Binder design review: a Lactobacillales DUF2087 domain-containing protein

The target is a DUF2087 domain-containing protein from Lactobacillales.

Target sequence: MDITGSFKDSRLQVILRKQKAKEALFEALIDRFEFGRDYSEKEVNEVLAAVYNDYAILRRYLVDTGRLGRDPYGQHYWRAEKKD

Starting minibinder: QKFSKKDYIKLFFEFYKILYEYLATSDDEETAKIIKKRFEEDFKKAEESSLETAKKMVKKFGRFFLKLLSQ

Modelled complex:
Amino acid sequence: MDITGSFKDSRLQVILRKQKAKEALFEALIDRFEFGRDYSEKEVNEVLAAVYNDYAILRRYLVDTGRLGRDPYGQHYWRAEKKD
Amino acid sequence: QKFSKKDYIKLFFEFYKILYEYLATSDDEETAKIIKKRFEEDFKKAEESSLETAKKMVKKFGRFFLKLLSQ
Repeated sequence: MDITGSFKDSRLQVILRKQKAKEALFEALIDRFEFGRDYSEKEVNEVLAAVYNDYAILRRYLVDTGRLGRDPYGQHYWRAEKKD
Repeated sequence: QKFSKKDYIKLFFEFYKILYEYLATSDDEETAKIIKKRFEEDFKKAEESSLETAKKMVKKFGRFFLKLLSQ
């Protein structure tokens, strides 16, 4: 998405800027997890708690965006592979 | 799994980059300057201090990020 300087303060520009910041935040968070490692929910919470006390909302965001995978009962979590 | 002090300092830098870029691409340049100065002071303090201090500094930025993104 290419937004010129003429759109810098538009409503669309604000939305896109927040989305970019959210993406960067989740990338920084998911980089704390190793590929190919099986995490319990407690272990996931411990990693995220290092960043923020309300780790459940961070965990939810990572799952909802497809960065963190889990089984239906939340007993196994894994860092999801990114697709090109 | 335990985060080392190096891990916390790395996260601190990553959070700073994201926050600064976000502020710098808005008309909030004055706030970006304040955040840059505070980061430089806090980064030096974290390198010279305990693991617990570095952890607290990362959590402070985390609270700010979640507030920023919740709007």

Every structure and effect reported here comes from computational prediction rather than measurement.

The first design puts histidine in place of the binder's Phe3 and glutamate in place of its Asp27. Compared with the starting binder, it shows a loss of predicted affinity. Both are loop residues: Phe3 rests against target Arg32, Val47 and Ala50, while Asp27 lies near the like-charged target Asp9. The variant cannot be placed reliably, but histidine probably suits the greasy patch less well, and glutamate keeps the negative charge.

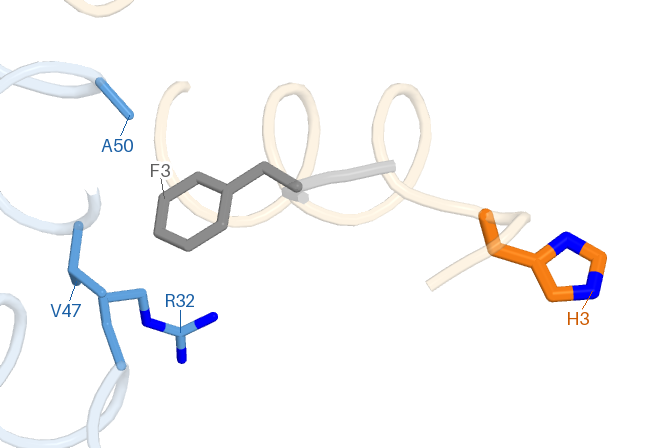
Histidine in place of Phe3, overlaid on the earlier pose beside target Arg32, Val47 and Ala50, with the old side chain gray, the new one orange and target residues blue. Only one of the repeated predictions is pictured each time, with dashes for its possible hydrogen bonds; a bond that most other predictions lack is treated as absent in the text.

Threonine in place of Ser26 with tyrosine in place of Phe65 likely makes a looser binder. Ser26, on helix 1, only grazes the target, whereas Phe65, on helix 3, meets target Leu25. No dependable complex emerges, so a penalty for burying tyrosine's hydroxyl is only a guess.

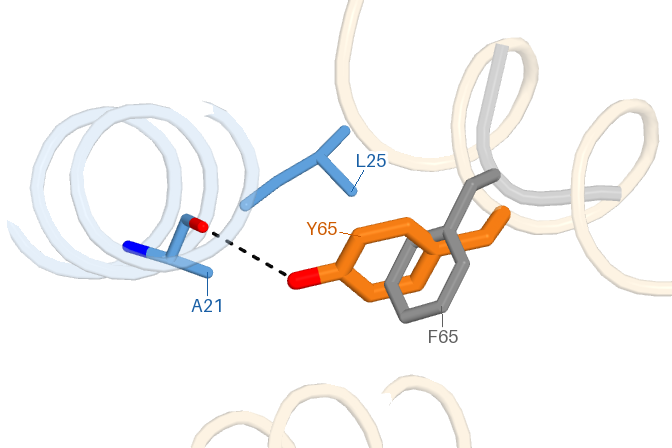
Tyrosine in place of Phe65, near target Ala21 and Leu25.

With leucine in place of Glu21 and arginine in place of Ala24, the predicted consequence is weakened binding. These helix 1 positions make little or no target contact and the variant's placement is uncertain, so the contacts do not explain the loss.

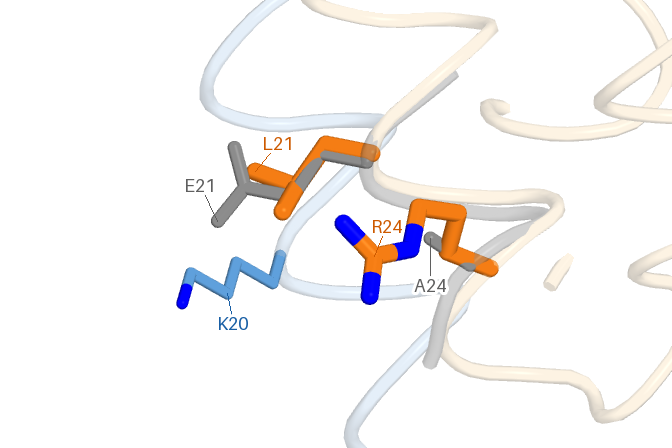
Leucine in place of Glu21 and arginine in place of Ala24, overlaid on the earlier pose near target Lys20.

Following substitution of leucine in place of Gly62, the complex shows greatly improved predicted binding. Glycine, on helix 3, hardly reaches target Val51 and Tyr52, while leucine packs against both and against target Leu25, apparently filling a hydrophobic gap. Nearby, binder Phe15 trades target Val51 for Leu29, and binder Tyr8 gains a hydrogen bond to the backbone of target Ala50. This design replaces the starting binder as the running best.

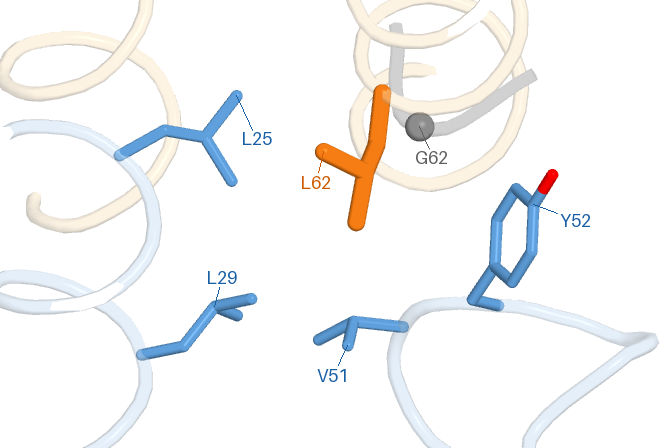
Leucine in place of Gly62, among target Leu25, Leu29, Val51 and Tyr52.

Glutamate in place of Thr25 and alanine in place of Arg63 move predicted affinity up. On helix 1, Thr25 only brushes target Arg17, but glutamate forms a salt bridge with target Lys20. Binder Ser26 also gains a hydrogen bond to target Arg17, and Ala63 keeps arginine's contact with target Tyr52. Charge pairing is a plausible cause, though neither substitution is tested alone. Both carry forward.

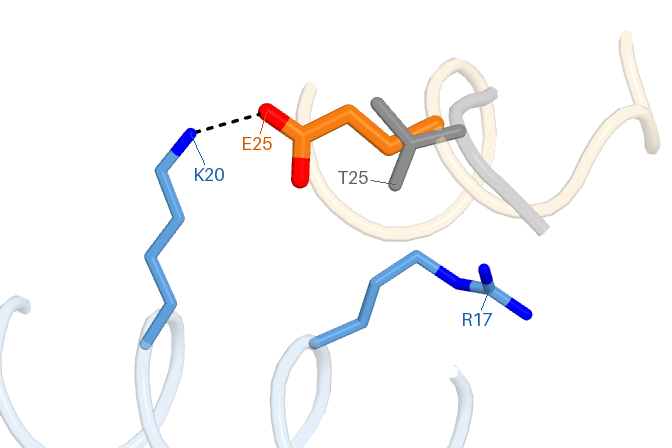
Glutamate in place of Thr25, beside target Arg17 and Lys20.

Asparagine in place of Asp7, glycine in place of Ile18, tyrosine in place of Leu66 and isoleucine in place of Leu69 amount to a large downgrade in predicted binding. In the running best, Asp7 pairs with target Arg32, Ile18 covers target Ala21, Ala24 and Leu25, Leu66 meets target Leu25 and Tyr52, and Leu69 lies along target Lys18, Ala21 and Lys22. The variant has no reliable pose. Glycine may both remove packing and destabilize helix 1, but any of the four could contribute.

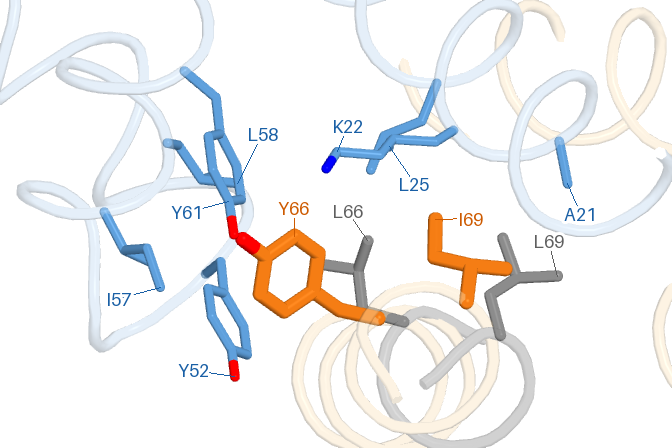
Isoleucine in place of Leu69 and tyrosine in place of Leu66, near target Ala21, Lys22, Leu25 and Tyr52.

Compared with the running best, a binder carrying glutamate in place of both Tyr8 and Leu69, phenylalanine in place of Lys10 and arginine in place of Val58 shows a large loss of predicted affinity. Tyr8 and Val58 touch target Ala50 and Val51 respectively, so with Leu69, three packing residues become charged. That may outweigh any relief of repulsion between Lys10 and target Arg32, although the new contacts are unresolved.

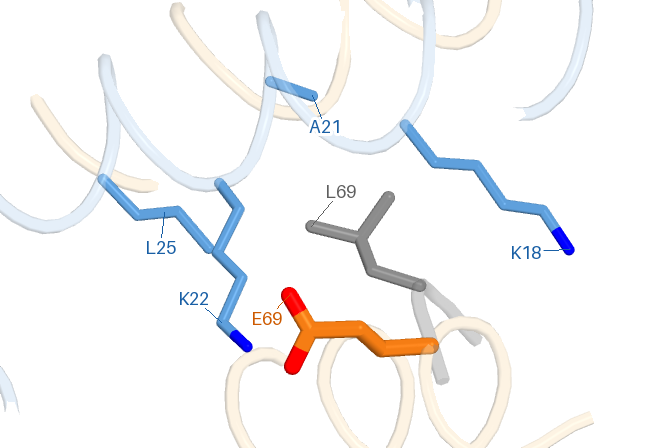
Glutamate in place of Leu69, overlaid on the earlier pose beside target Lys18, Ala21, Lys22 and Leu25.

Phenylalanine in place of Tyr22 with arginine in place of Lys59 likely leaves the binder neither tighter nor looser. Either ring lies against target Arg17, Lys18 and Ala21, suggesting the hydroxyl is dispensable. Arginine keeps lysine's hydrogen bond to target Asn53 and bonds to the backbone of target Ala49 and Ala50, while binder Tyr8 loses its bond to the latter. Neither substitution is kept.

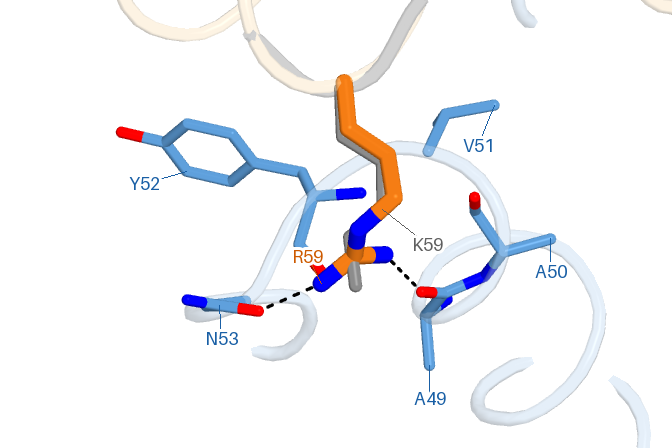
Arginine in place of Lys59, beside target Ala49 through Asn53.

The expected result of alanine in place of Lys10 and isoleucine in place of Glu25 is weaker binding. Alanine removes a positive charge near target Arg32, but isoleucine exchanges the salt bridge to target Lys20 for simple contact with target Arg17. This basic patch seems to prefer an acidic partner.

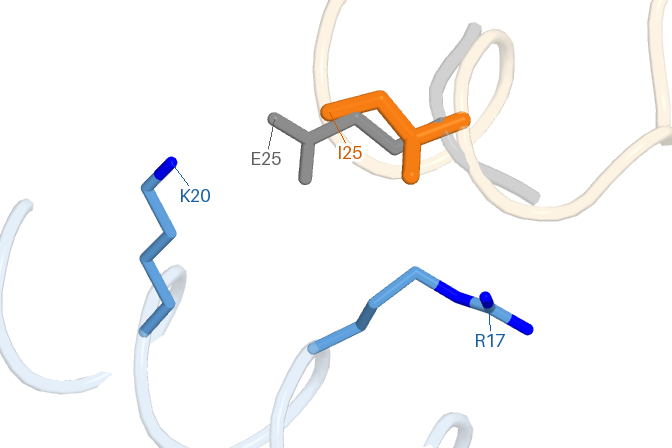
Isoleucine in place of Glu25, beside target Arg17 and Lys20.

With phenylalanine in place of Tyr22 and glutamine in place of Lys59, the modelled complex shows impaired binding. The ring again keeps its contacts. Glutamine bonds to the backbone of target Ala50 but not to target Asn53, and binder Ser26 loses its bond to target Arg17. Since the same phenylalanine is tolerated alongside Arg59, the shorter, neutral glutamine is the likelier cause.

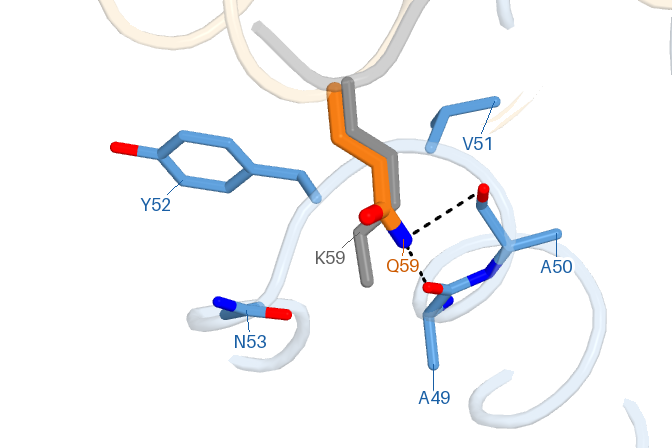
Glutamine in place of Lys59, beside target Ala49 through Asn53.

Arginine in place of Ile18, histidine in place of Glu25, lysine in place of Leu62 and methionine in place of the terminal Gln71 send predicted affinity sharply down. Ile18 and Leu62 both contact target Leu25, so the design would push two charges into the hydrophobic center while giving up the salt bridge to target Lys20. Without a trustworthy pose, this remains an inference.

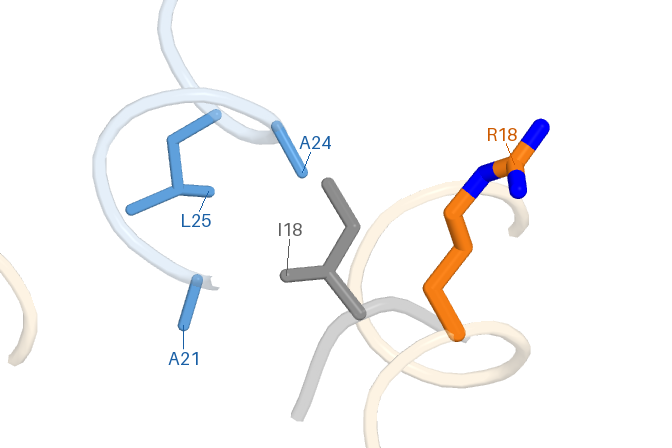
Arginine in place of Ile18, overlaid on the earlier pose beside target Ala21, Ala24 and Leu25.

Think of glutamate in place of both Asp7 and Ser26, leucine in place of Phe43 and alanine in place of Phe64 as a predicted upgrade to binding. Glu26 turns serine's hydrogen bond with target Arg17 into a salt bridge. Position 7 loses its salt bridge to target Arg32, but binder Glu14 takes over and Leu11 packs alongside. Positions 43 and 64, on helices 2 and 3, make no steady target contact before or after. The added charge pair may explain the gain, though it is not isolated. All four substitutions join the running best.

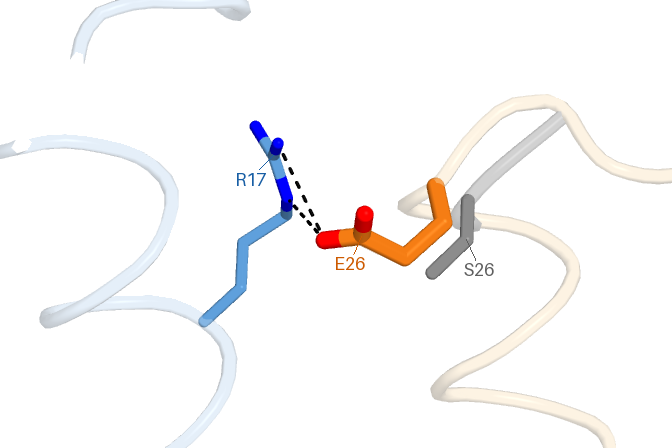
Glutamate in place of Ser26, beside target Arg17.

Against this running best, the binder carrying asparagine in place of both Lys10 and Glu26, isoleucine in place of Leu62 and arginine in place of Gln71 shows a large loss of computed affinity. Ile62 keeps target Val51 but loses Leu25 and Tyr52, perhaps because it branches closer to the backbone. The salt bridge to target Arg17 reverts to a hydrogen bond, and position 71 loses its backbone bond to target Lys18. Removing Lys10's charge does not compensate.

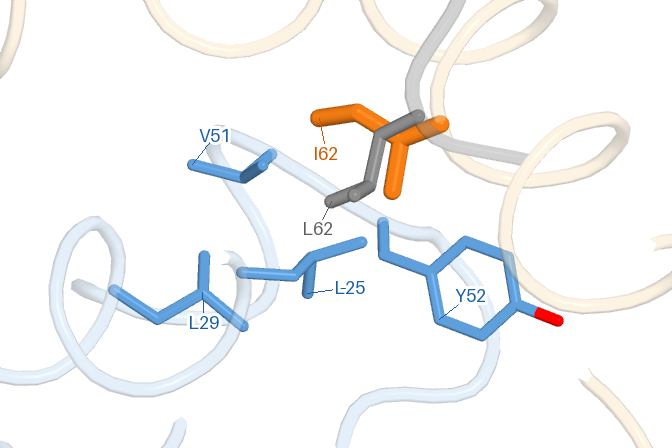
Isoleucine in place of Leu62, among target Leu25, Leu29, Val51 and Tyr52.

Tyrosine in place of both Ile18 and Glu26, valine in place of Lys55 and glutamine in place of Leu69 likely make a much looser binder. Lys55 scarcely contacts the target, but the other substitutions put a bulky ring against target Ala21 and Ala24, remove target Arg17's acidic partner and make a packing residue polar. The variant cannot be positioned confidently, so these are only candidate causes.

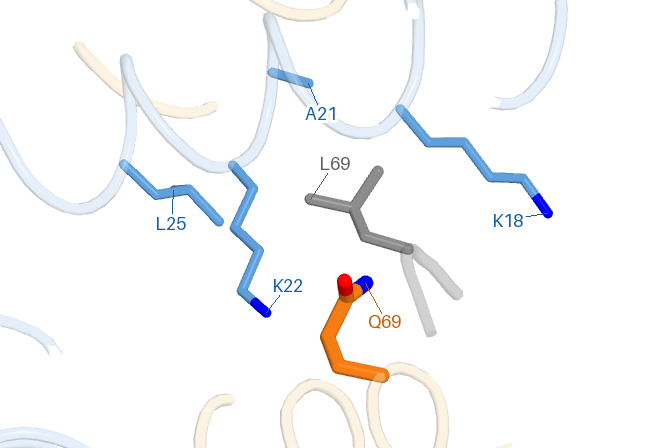
Glutamine in place of Leu69, overlaid on the earlier pose beside target Lys18, Ala21, Lys22 and Leu25.

For methionine in place of Phe3, alanine in place of Tyr8, histidine in place of Asp28 and valine in place of Lys55, the predicted consequence is greatly weakened binding. Met3 keeps target Ala50 and Val51 but loses Arg32 and Val47, and Ala8 no longer reaches the target. Binder Glu14 also loses its salt bridge. Contacts at positions 28 and 55 stay negligible, which points toward the two missing rings.

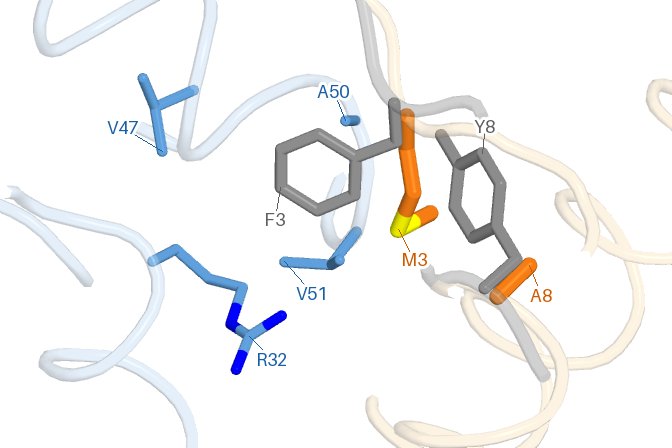
Methionine in place of Phe3 and alanine in place of Tyr8, near target Arg32, Val47, Ala50 and Val51.

With histidine in place of Phe15, valine in place of Ile18, glutamine in place of Glu25 and asparagine in place of Glu26, the complex shows severely impaired predicted binding. Phe15 normally sits against target Leu25, Ala28 and Leu29. No reliable arrangement is found, plausibly because helix 1 gives up hydrophobic bulk and two salt bridges at once.

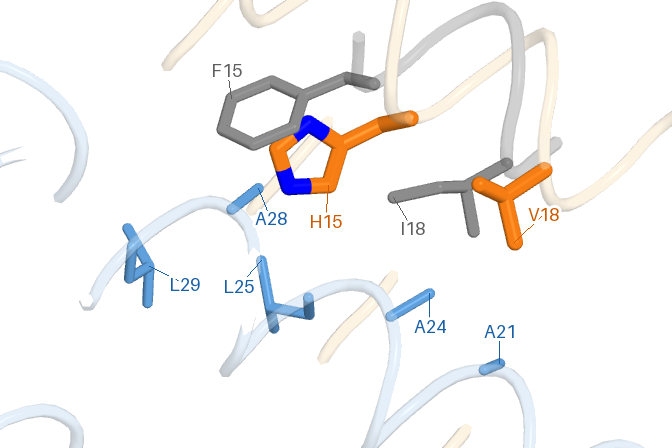
Histidine in place of Phe15 and valine in place of Ile18, near target Ala21, Ala24, Leu25, Ala28 and Leu29.

Methionine in place of Phe15, isoleucine in place of Leu62, glutamine in place of Leu68 and glutamate in place of Leu69 bring predicted affinity far down. The binder shifts: position 15 loses target Ala28 and Leu29, position 62 loses target Tyr52, and Glu14 parts from target Arg32. Position 68 remains peripheral. Glu69 gains a salt bridge to target Lys22, apparently too little to offset these losses.

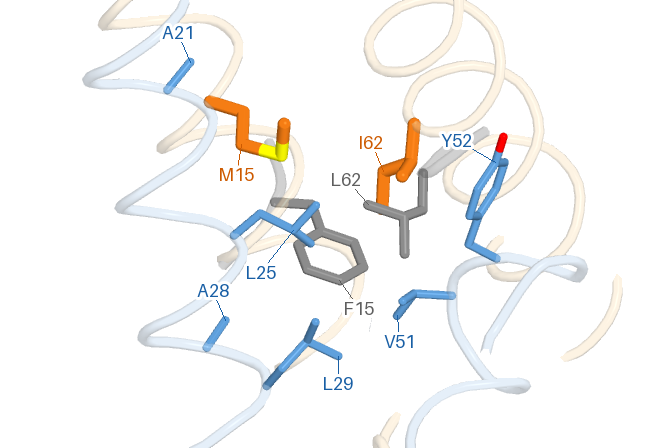
Isoleucine in place of Leu62 and methionine in place of Phe15, near target Leu25, Ala28, Leu29, Val51 and Tyr52.

The best design overall carries Glu7, Glu25, Glu26, Leu43, Leu62, Ala63 and Ala64. Its interface is confidently modelled, and it is predicted to bind far better than the starting binder.

Final sequence: QKFSKKEYIKLFFEFYKILYEYLAEEDDEETAKIIKKRFEEDLKKAEESSLETAKKMVKKFLAAFLKLLSQ

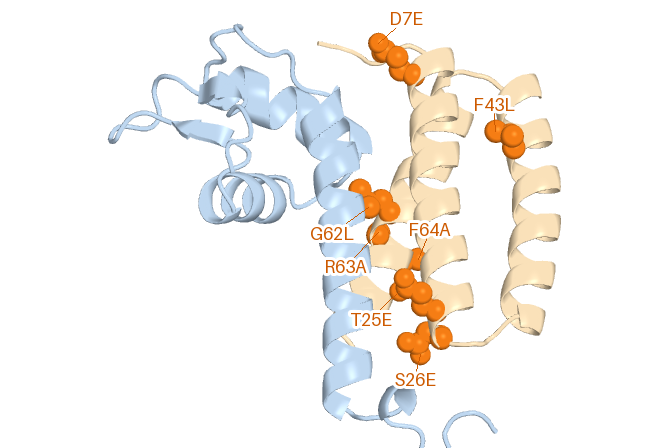
The final complex, with the target pale blue, the binder pale orange and side chains that differ from the start as orange spheres.

The predictions favor a hydrophobic center around target Leu25, Val51 and Tyr52. Leucine at binder position 62 has the clearest support, as the only substitution tested alone. Binder Phe15, Ile18, Phe65, Leu66 and Leu69 complete that surface, with Phe3 and Tyr8 covering the region around target Ala50 and either tyrosine or phenylalanine at position 22.

At the rim, the predictions favor acids at binder positions 14, 25 and 26, facing target Arg32, Lys20 and Arg17 respectively, and lysine or arginine at 59 to reach target Asn53. They argue against removing those acids, giving up the rings at 3 and 8, using isoleucine at 62, or putting small, polar or charged side chains in the hydrophobic center. Most of these cautions come from combined substitutions, so the cost of each one alone is uncertain.